# Mutating a minibinder against a DUF6389 family protein

The target is a DUF6389 family protein from Microbacteriaceae.

Target sequence: MDHTEYQSAVLTVLDGATTASSACVAAIHRATVNAGADVLIEVFVDQDVEGPFSVWVRFEGDHAVALDRELGDERELFSVIWGEEGWEPPVPPRPAGWSRQRLTEAIVAAVAAWVGPLIPAGTPAVHWEVAPHDGIVDGIAVGPVTA

Starting minibinder sequence: MDYDELYERQLEAIRENGVNRENYEEFLERFYAAVKEENPEFSDSRAAESFYILFRLVFQKHLKEQRKR

A model of the two together, with the target as the first chain:
């Protein structure tokens, strides 16, 4: 499986969460507009297991801790559990021969492609970024700020 | 403590203590308190949250391994 095929498979899984996650993103967007806080969308990737990851929003700036607390679990955009039929949702396994860096890069790219269209159009000049929690690859800026 | 080190420590603790769905919450609270005592940076609310997020992920890996036995 090449990079594009894996990334598309991950994106397809993420699309299953779009309805619930869109509501969460809208709430996060309203909080950023009011407080002027930047948004970090952190991806937590399992180091030894192929594919499982979770996606959490973290605010940055002067009011970040208060905003994180106010929104609480609404900041969880995606997660995976081990259920009776395997991973739920069924995330694709890491392709053979991929390093953790390459896996994380593909997941971060898929999350960026997924969440970008969910961010409401508009202007405040706040920054949204998708990045891995452990920093193994660079983050990807998302949202309408570059219009 | 870096992310790789925390991950391995959590997985080892889960395995050695037989963490399951019934004792998960109680064990997590005791384990977090012990790690925080040794690593004061976990007193920060964001670091504490990252600890709990990672612990949940590692627990799912453990559940998968249990089914394979």
């Amino acid at each position: 499986m090449d990079h594009t095929e894996y990334q598309s498979a991950v994106l397809t899984v993420l699309d299953g969460a779009t309805t619930a996650s869109s509501a969460c993103v809208a709430a996060i967007h309203r909080a950023t507009v009011n407080a002027g806080a930047d948004v970090l969308i952190e991806v937590f990737v399992d180091q030894d297991v192929e594919g499982p990851f979770s996606v959490w929003v973290r605010f940055e700036g002067d009011h970040a801790v208060a905003l994180d607390r106010e929104l609480g679990d609404e900041r969880e955009l995606f997660s995976v559990i081990w259920g009776e039929e395997g991973w739920e949702p069924p995330v694709p396994p890491r392709p053979a021969g991929w390093s953790r860096q390459r896996l994380t890069e593909a997941i971060v790219a898929a999350v960026a492609a997924w969440v970008g269209p969910l961010i409401p159009a508009g202007t405040p000049a706040v920054h949204w970024e998708v990045a891995p929690h452990d920093g193994i690859v660079d983050g990807i800026a998302v949202g309408p700020v570059t219009a | 403590m870096d992310y790789d080190e925390l991950y391995e420590r959590q997985l080892e603790a889960i395995r050695e203590n037989g963490v399951n769905r019934e004792n998960y919450e109680e064990f997590l609270e005791r384990f977090y308190a012990a790690v925080k005592e040794e690593n004061p940076e976990f007193s920060d609310s964001r670091a504490a949250e990252s600890f709990y997020i990672l612990f949940r992920l590692v627990f799912q890996k453990h559940l998968k391994e249990q089914r394979k036995r």

Nothing here was measured in a lab: all structures are computed, and each effect is called from how a prediction rates the interface.

## The binder's third helix

Problem. The starting design is the first reference. Its L63, in helix 3, packs against target W82. What does L to I at position 63 do?

Solution. Predicted affinity is about the same, so the reference stays. I63 still rests on target W82, suggesting that either of these similarly sized hydrophobic side chains suits the ring.

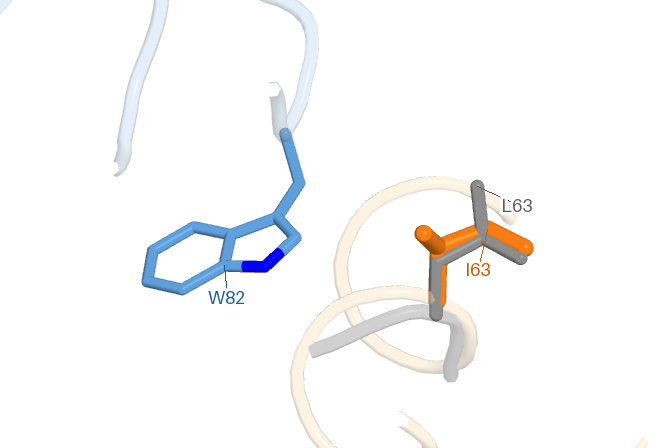
L to I at binder position 63 beside target W82, with the old side chain gray, the new one orange and target residues blue. Each close-up shows one of several predicted models, with close polar atoms joined by dashes; a bond that most other predictions lack is treated as absent in the text.

Problem. Binder L57, also in helix 3, lies against target D46 and P52. How does Y at position 57 compare?

Solution. This candidate is a poorer predicted binder and is dropped. Y57 keeps both contacts and hydrogen-bonds to target D46, but binder Y7 loses its own bond to that residue, and binder L63 leaves target W82. The larger ring may gain its bond at its neighbours' expense.

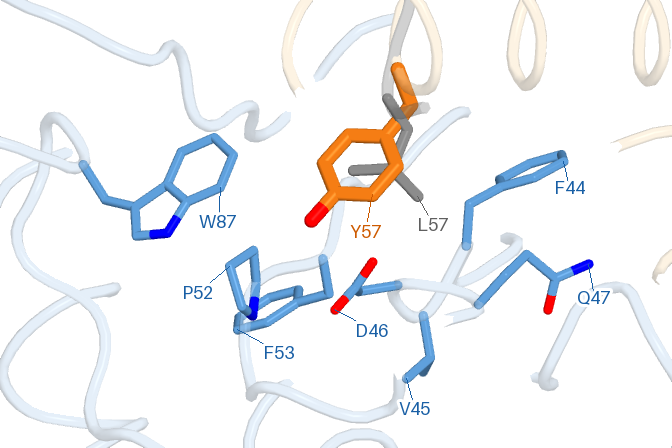
L to Y at binder position 57, with target residues including D46 and P52.

Problem. Binder R56 forms a salt bridge with target E76, and L57 touches target D46 and P52. What follows from R to F at position 56 with L to E at position 57?

Solution. Predicted affinity falls sharply, and the pair is discarded. No reliable binding arrangement emerges. Phenylalanine cannot form the salt bridge, and glutamate would put a negative charge near target D46; either could be responsible.

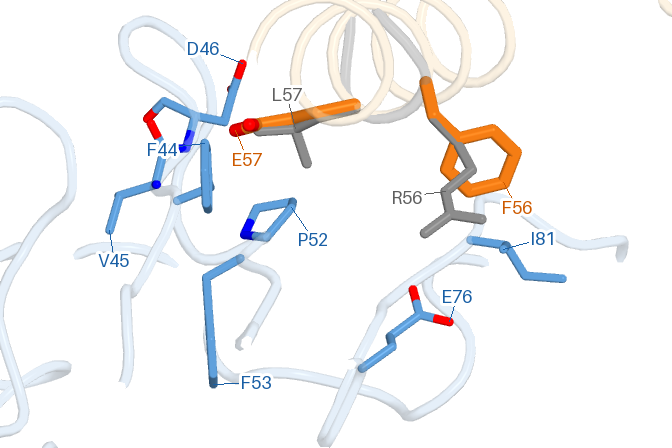
R to F at binder position 56 and L to E at 57, overlaid on the reference pose near target D46, P52 and E76.

Problem. Further along helix 3, binder K61 pairs with target D48, and K64 lies on target W82 and W87. What about K to V at position 61 with K to Q at position 64?

Solution. The predicted effect is neutral, leaving the reference in place. V61 touches target D46, Q64 keeps both tryptophan contacts, and binder K68 gains a salt bridge to target E50. The lost bridge may be dispensable, or the new contacts may offset it.

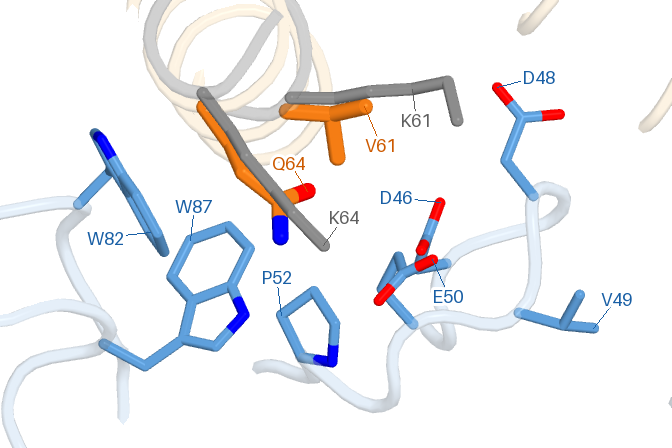
K to V at binder position 61 and K to Q at 64, with target D46, D48, W82 and W87.

Problem. Binder R46, in helix 3, packs on target R58 despite their like charges, hydrogen-bonds with it and the F59 backbone, and pairs with target D68. Binder K61 pairs with target D48. How does R to I at position 46 with K to Y at position 61 fare?

Solution. The pair is expected to reduce affinity greatly and is not kept. The complex cannot be modelled with confidence. Position 61 has already gone without its charge, so suspicion falls on losing R46, although tyrosine's bulk could also matter.

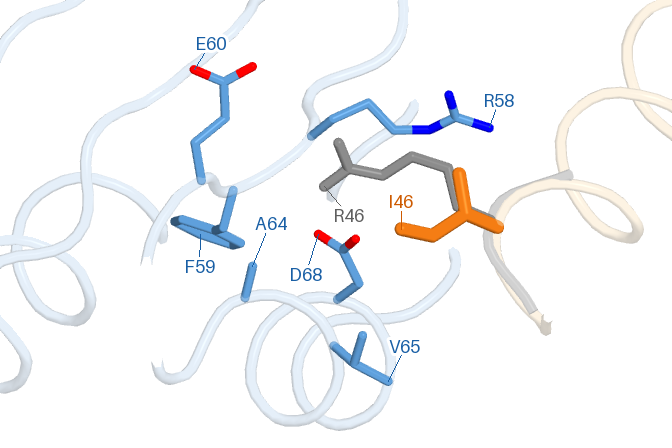
R to I at binder position 46, overlaid on the reference pose near target R58, F59 and D68.

## Helix 1 and the charged contacts

Problem. In helix 1, binder Y3 rests on target H133 and D134, while D4 forms a salt bridge with target R100. What do Y to L at position 3 and D to L at position 4 do?

Solution. Predicted affinity is far lower, so the reference stands. The prediction finds no dependable placement for the binder. Leucines probably suit this polar patch poorly, but the two mutations cannot be judged separately.

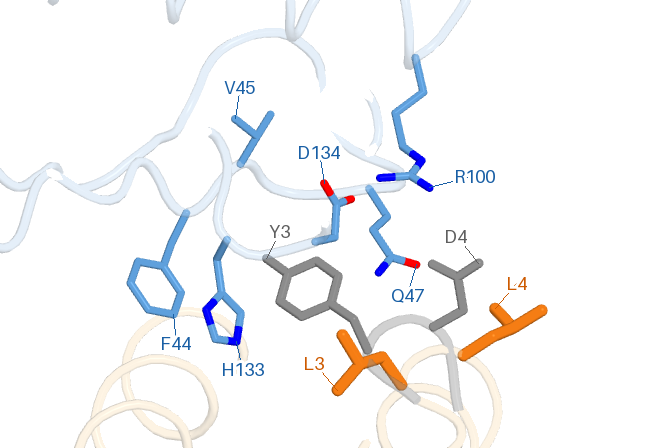
Y to L at binder position 3 and D to L at 4, overlaid on the reference pose near target R100, H133 and D134.

Problem. Binder E49, in helix 3, forms salt bridges with target R58 and R75. What is the effect of E to R at position 49?

Solution. The candidate is a much poorer predicted binder and is set aside. Its position on the target is uncertain. Reversing the charge likely turns attraction to two arginines into repulsion.

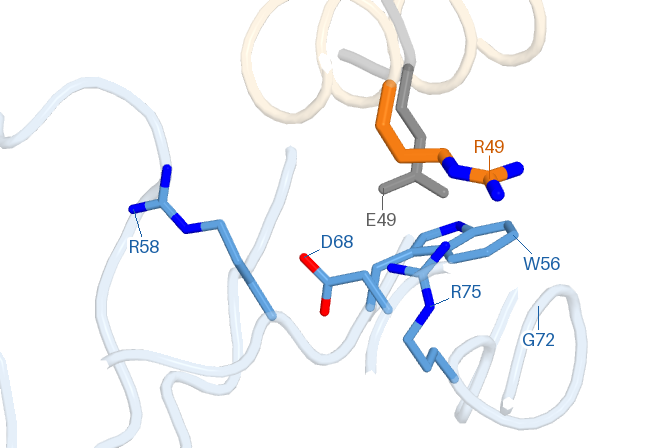
E to R at binder position 49, with target residues including R58 and R75.

Problem. Back in helix 1, binder Y7 hydrogen-bonds to target D46 and touches Q47 and D48. Binder E8 sits near the like charge of target D48. What happens with Y to R at position 7 and E to R at position 8?

Solution. Predicted affinity rises, and this candidate becomes the reference. R7 pairs with target D134, bonds to the V45 backbone and touches Q47, although it also approaches target R100. R8 holds no lasting contact. Both the new salt bridge and the removal of an acid near target D48 could help on this largely acidic surface.

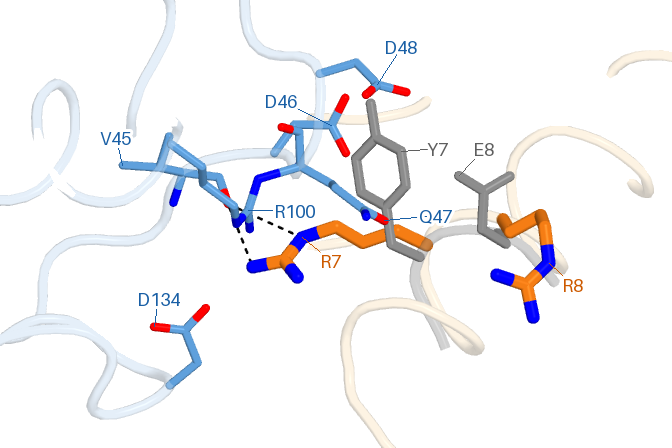
Y to R at binder position 7 and E to R at 8, with target V45, Q47, D48, R100 and D134.

## Around target W82 and R58

Problem. Binder K61 pairs with target D48, and L63 packs against target W82. How do K to R at position 61 and L to F at position 63 compare?

Solution. The predicted effect is strongly negative, and neither is retained. R61 bridges to both target D48 and E50, but F63 only grazes target W82. Binder R7 also loses its links to target V45 and D134. The bulkier pair may shift the binder, so an extra salt bridge need not be a net gain.

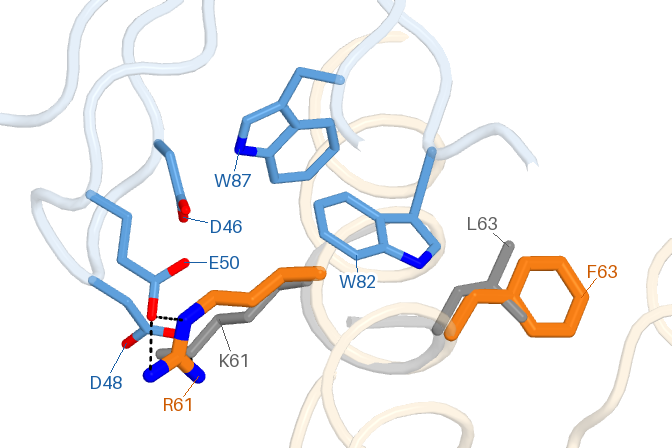
K to R at binder position 61 and L to F at 63, with target D48, E50 and W82.

Problem. Binder L63 touches target W82, while K68, in the tail after helix 3, has no persistent contact. What about L to I at position 63 with K to E at position 68?

Solution. Predicted affinity hardly moves, and the reference is unchanged. I63 again packs on target W82, which E68 merely brushes. The tail's charge seems to matter little here.

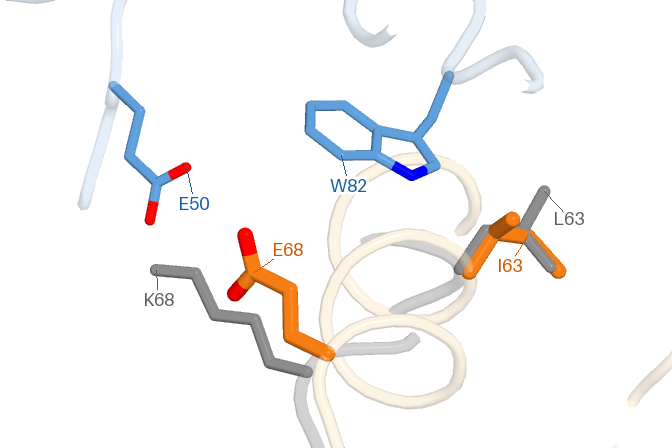
L to I at binder position 63 and K to E at 68, with target E50 and W82.

Problem. Binder E49 still pairs with target R58 and R75. What does E to R at position 49 do now that the reference carries R7 and R8?

Solution. Once more predicted affinity falls steeply, and the mutation is dropped. No trustworthy complex results. The helix 1 mutations apparently cannot make up for a positive charge facing two target arginines.

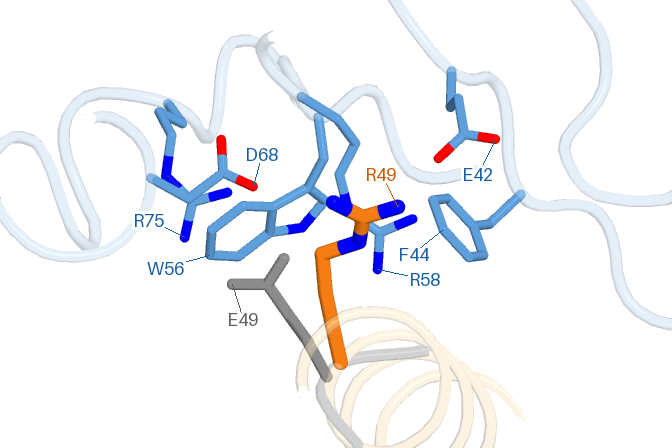
E to R at binder position 49, overlaid on the reference pose near target R58 and R75.

Problem. Binder R7 contacts target V45, Q47 and D134, while R46 engages target R58, F59 and D68. What follows from R to S at position 7 with R to F at position 46?

Solution. This candidate is a far poorer predicted binder and goes no further. Its binding mode is unresolved. Neither replacement can form a salt bridge, which may explain the result, but the blame cannot be divided.

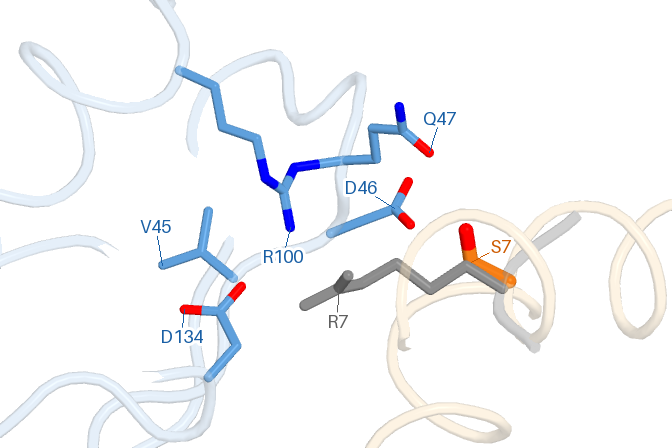
R to S at binder position 7, overlaid on the reference pose near target V45, Q47 and D134.

## The middle of helix 3 and the periphery

Problem. Binder L54, midway along helix 3, packs against target F44 in the reference. What is the effect of L to Y at position 54?

Solution. The mutation is expected to enhance affinity, giving a new reference. Y54 keeps the contact with target F44 and also packs on and hydrogen-bonds to target H133, which binder S50 now engages too. Tyrosine probably fits because it offers a ring to a hydrophobic neighbour and a hydroxyl to a polar one.

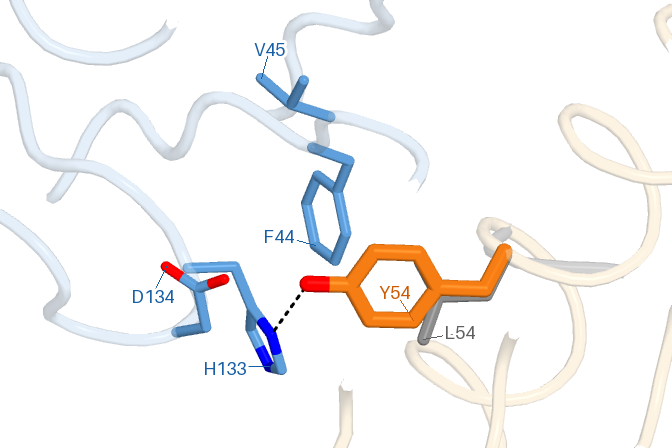
L to Y at binder position 54, with target F44, V45, H133 and D134.

Problem. Binder E49 pairs with target R58 and R75. Binder R67, at the end of helix 3, lies on target W82 and bonds to the G83 backbone. How does E to R at position 49 with R to Q at position 67 fare?

Solution. Predicted affinity is lower, so the reference holds. R49 finds target D73 and W56 but sits near the like charge of R75, while binder R46 and S50 each lose a hydrogen bond to target R58. Q67 stays on target W82 and bonds to it and the E84 backbone. Given its earlier results alone, the charge reversal is the likelier cause.

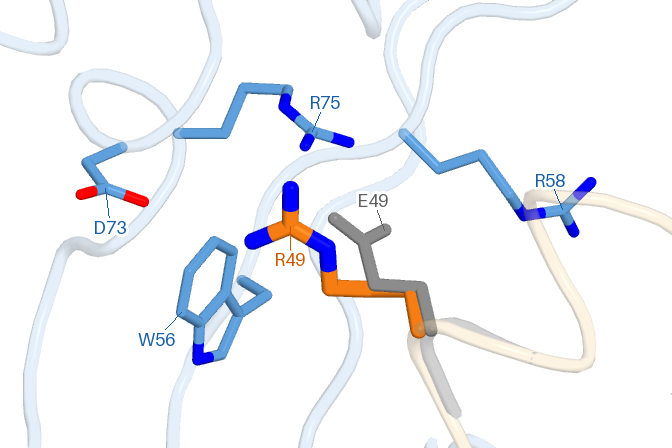
E to R at binder position 49, with target W56, R58, D73 and R75.

Problem. Binder R21, in a loop, only skims target W82. What does R to L at position 21 do?

Solution. Predicted affinity is essentially level, and the reference keeps R21. L21 makes no consistent contact, suggesting that this position contributes little.

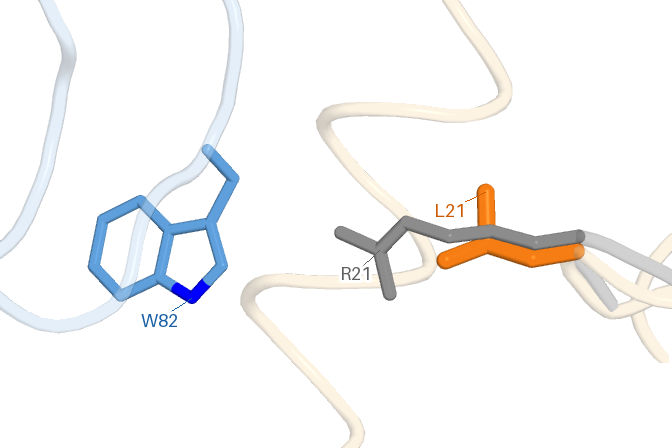
R to L at binder position 21, beside target W82.

Problem. Binder R8 lightly touches target Q47, and the terminal R69 has no stable contact. What about R to V at position 8 with R to E at position 69?

Solution. The predicted effect is negligible, and neither is adopted. V8 likewise brushes target Q47, and E69 stays free. Position 8 therefore seems not to need a positive charge.

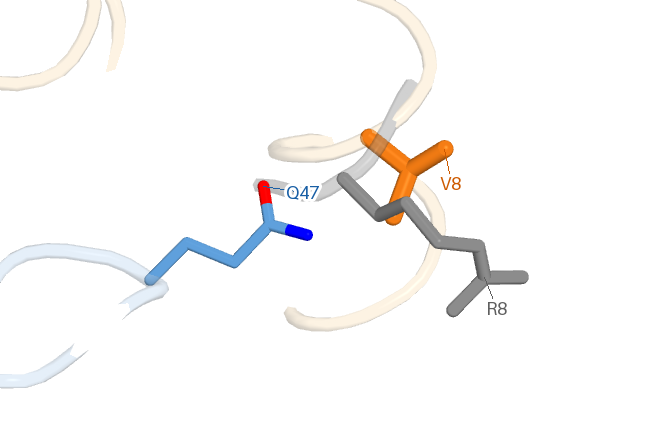
R to V at binder position 8, beside target Q47.

Problem. In helix 3, binder R56 pairs with target E76, while Q60 packs on target I81 and W87 and bonds to the W82 backbone. What happens with R to K at position 56 and Q to N at position 60?

Solution. This candidate is a better predicted binder and becomes the reference. Both shorter side chains keep their predecessors' contacts. Binder E49 gains packing on target W56, while binder S50 loses packing on target H133. These small shifts do not clearly explain the gain, and neither mutation can be credited alone.

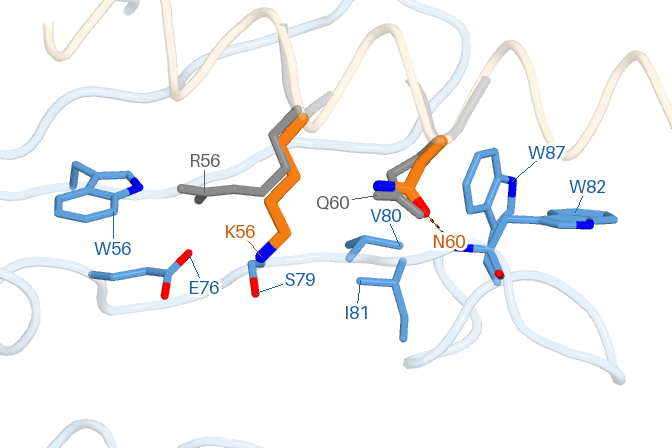
R to K at binder position 56 and Q to N at 60, with target E76, I81, W82 and W87.

## What the target asks of a binder

The best design overall carries Y to R at position 7, E to R at 8, L to Y at 54, R to K at 56 and Q to N at 60. Its interface is confidently modelled, and its predicted affinity is far higher than at the start.

Final sequence: MDYDELRRRQLEAIRENGVNRENYEEFLERFYAAVKEENPEFSDSRAAESFYIYFKLVFNKHLKEQRKR

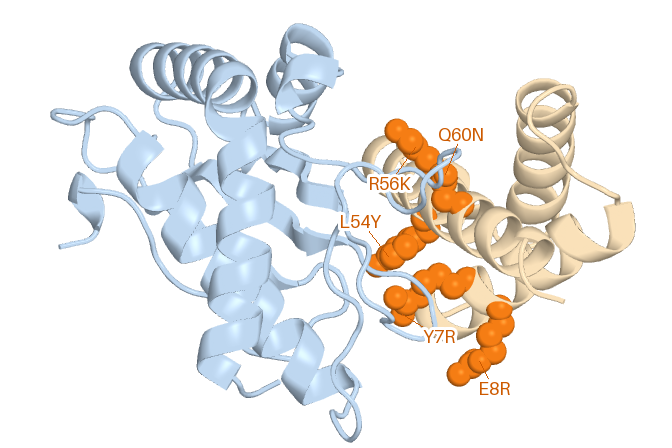
The final complex, with the target pale blue, the binder pale orange and side chains that differ from the start as orange spheres.

The predictions favor a helix 3 that combines hydrophobic packing with matched charges. Binder I53, Y54 and L57 cover target F44, with Y54 also reaching target H133. An acid at binder position 49 should face target R58 and R75, the best-supported charge requirement. R at 46 and K at 56 meet target D68 and E76, though neither was tested alone. Around target W82 and W87, the predictions favor a small amide at binder position 60 and accept L or I at 63.

In helix 1, the favored arrangement keeps Y3 on target H133, D4 opposite target R100 and R7 reaching target D134. Binder positions 8, 21, 68 and 69 appear more forgiving.

The predictions argue against R at binder position 49 and Y at 57. From paired mutations, they also caution against hydrophobic replacements at 46 or at 3 and 4, F at 56 with E at 57, and R at 61 with F at 63.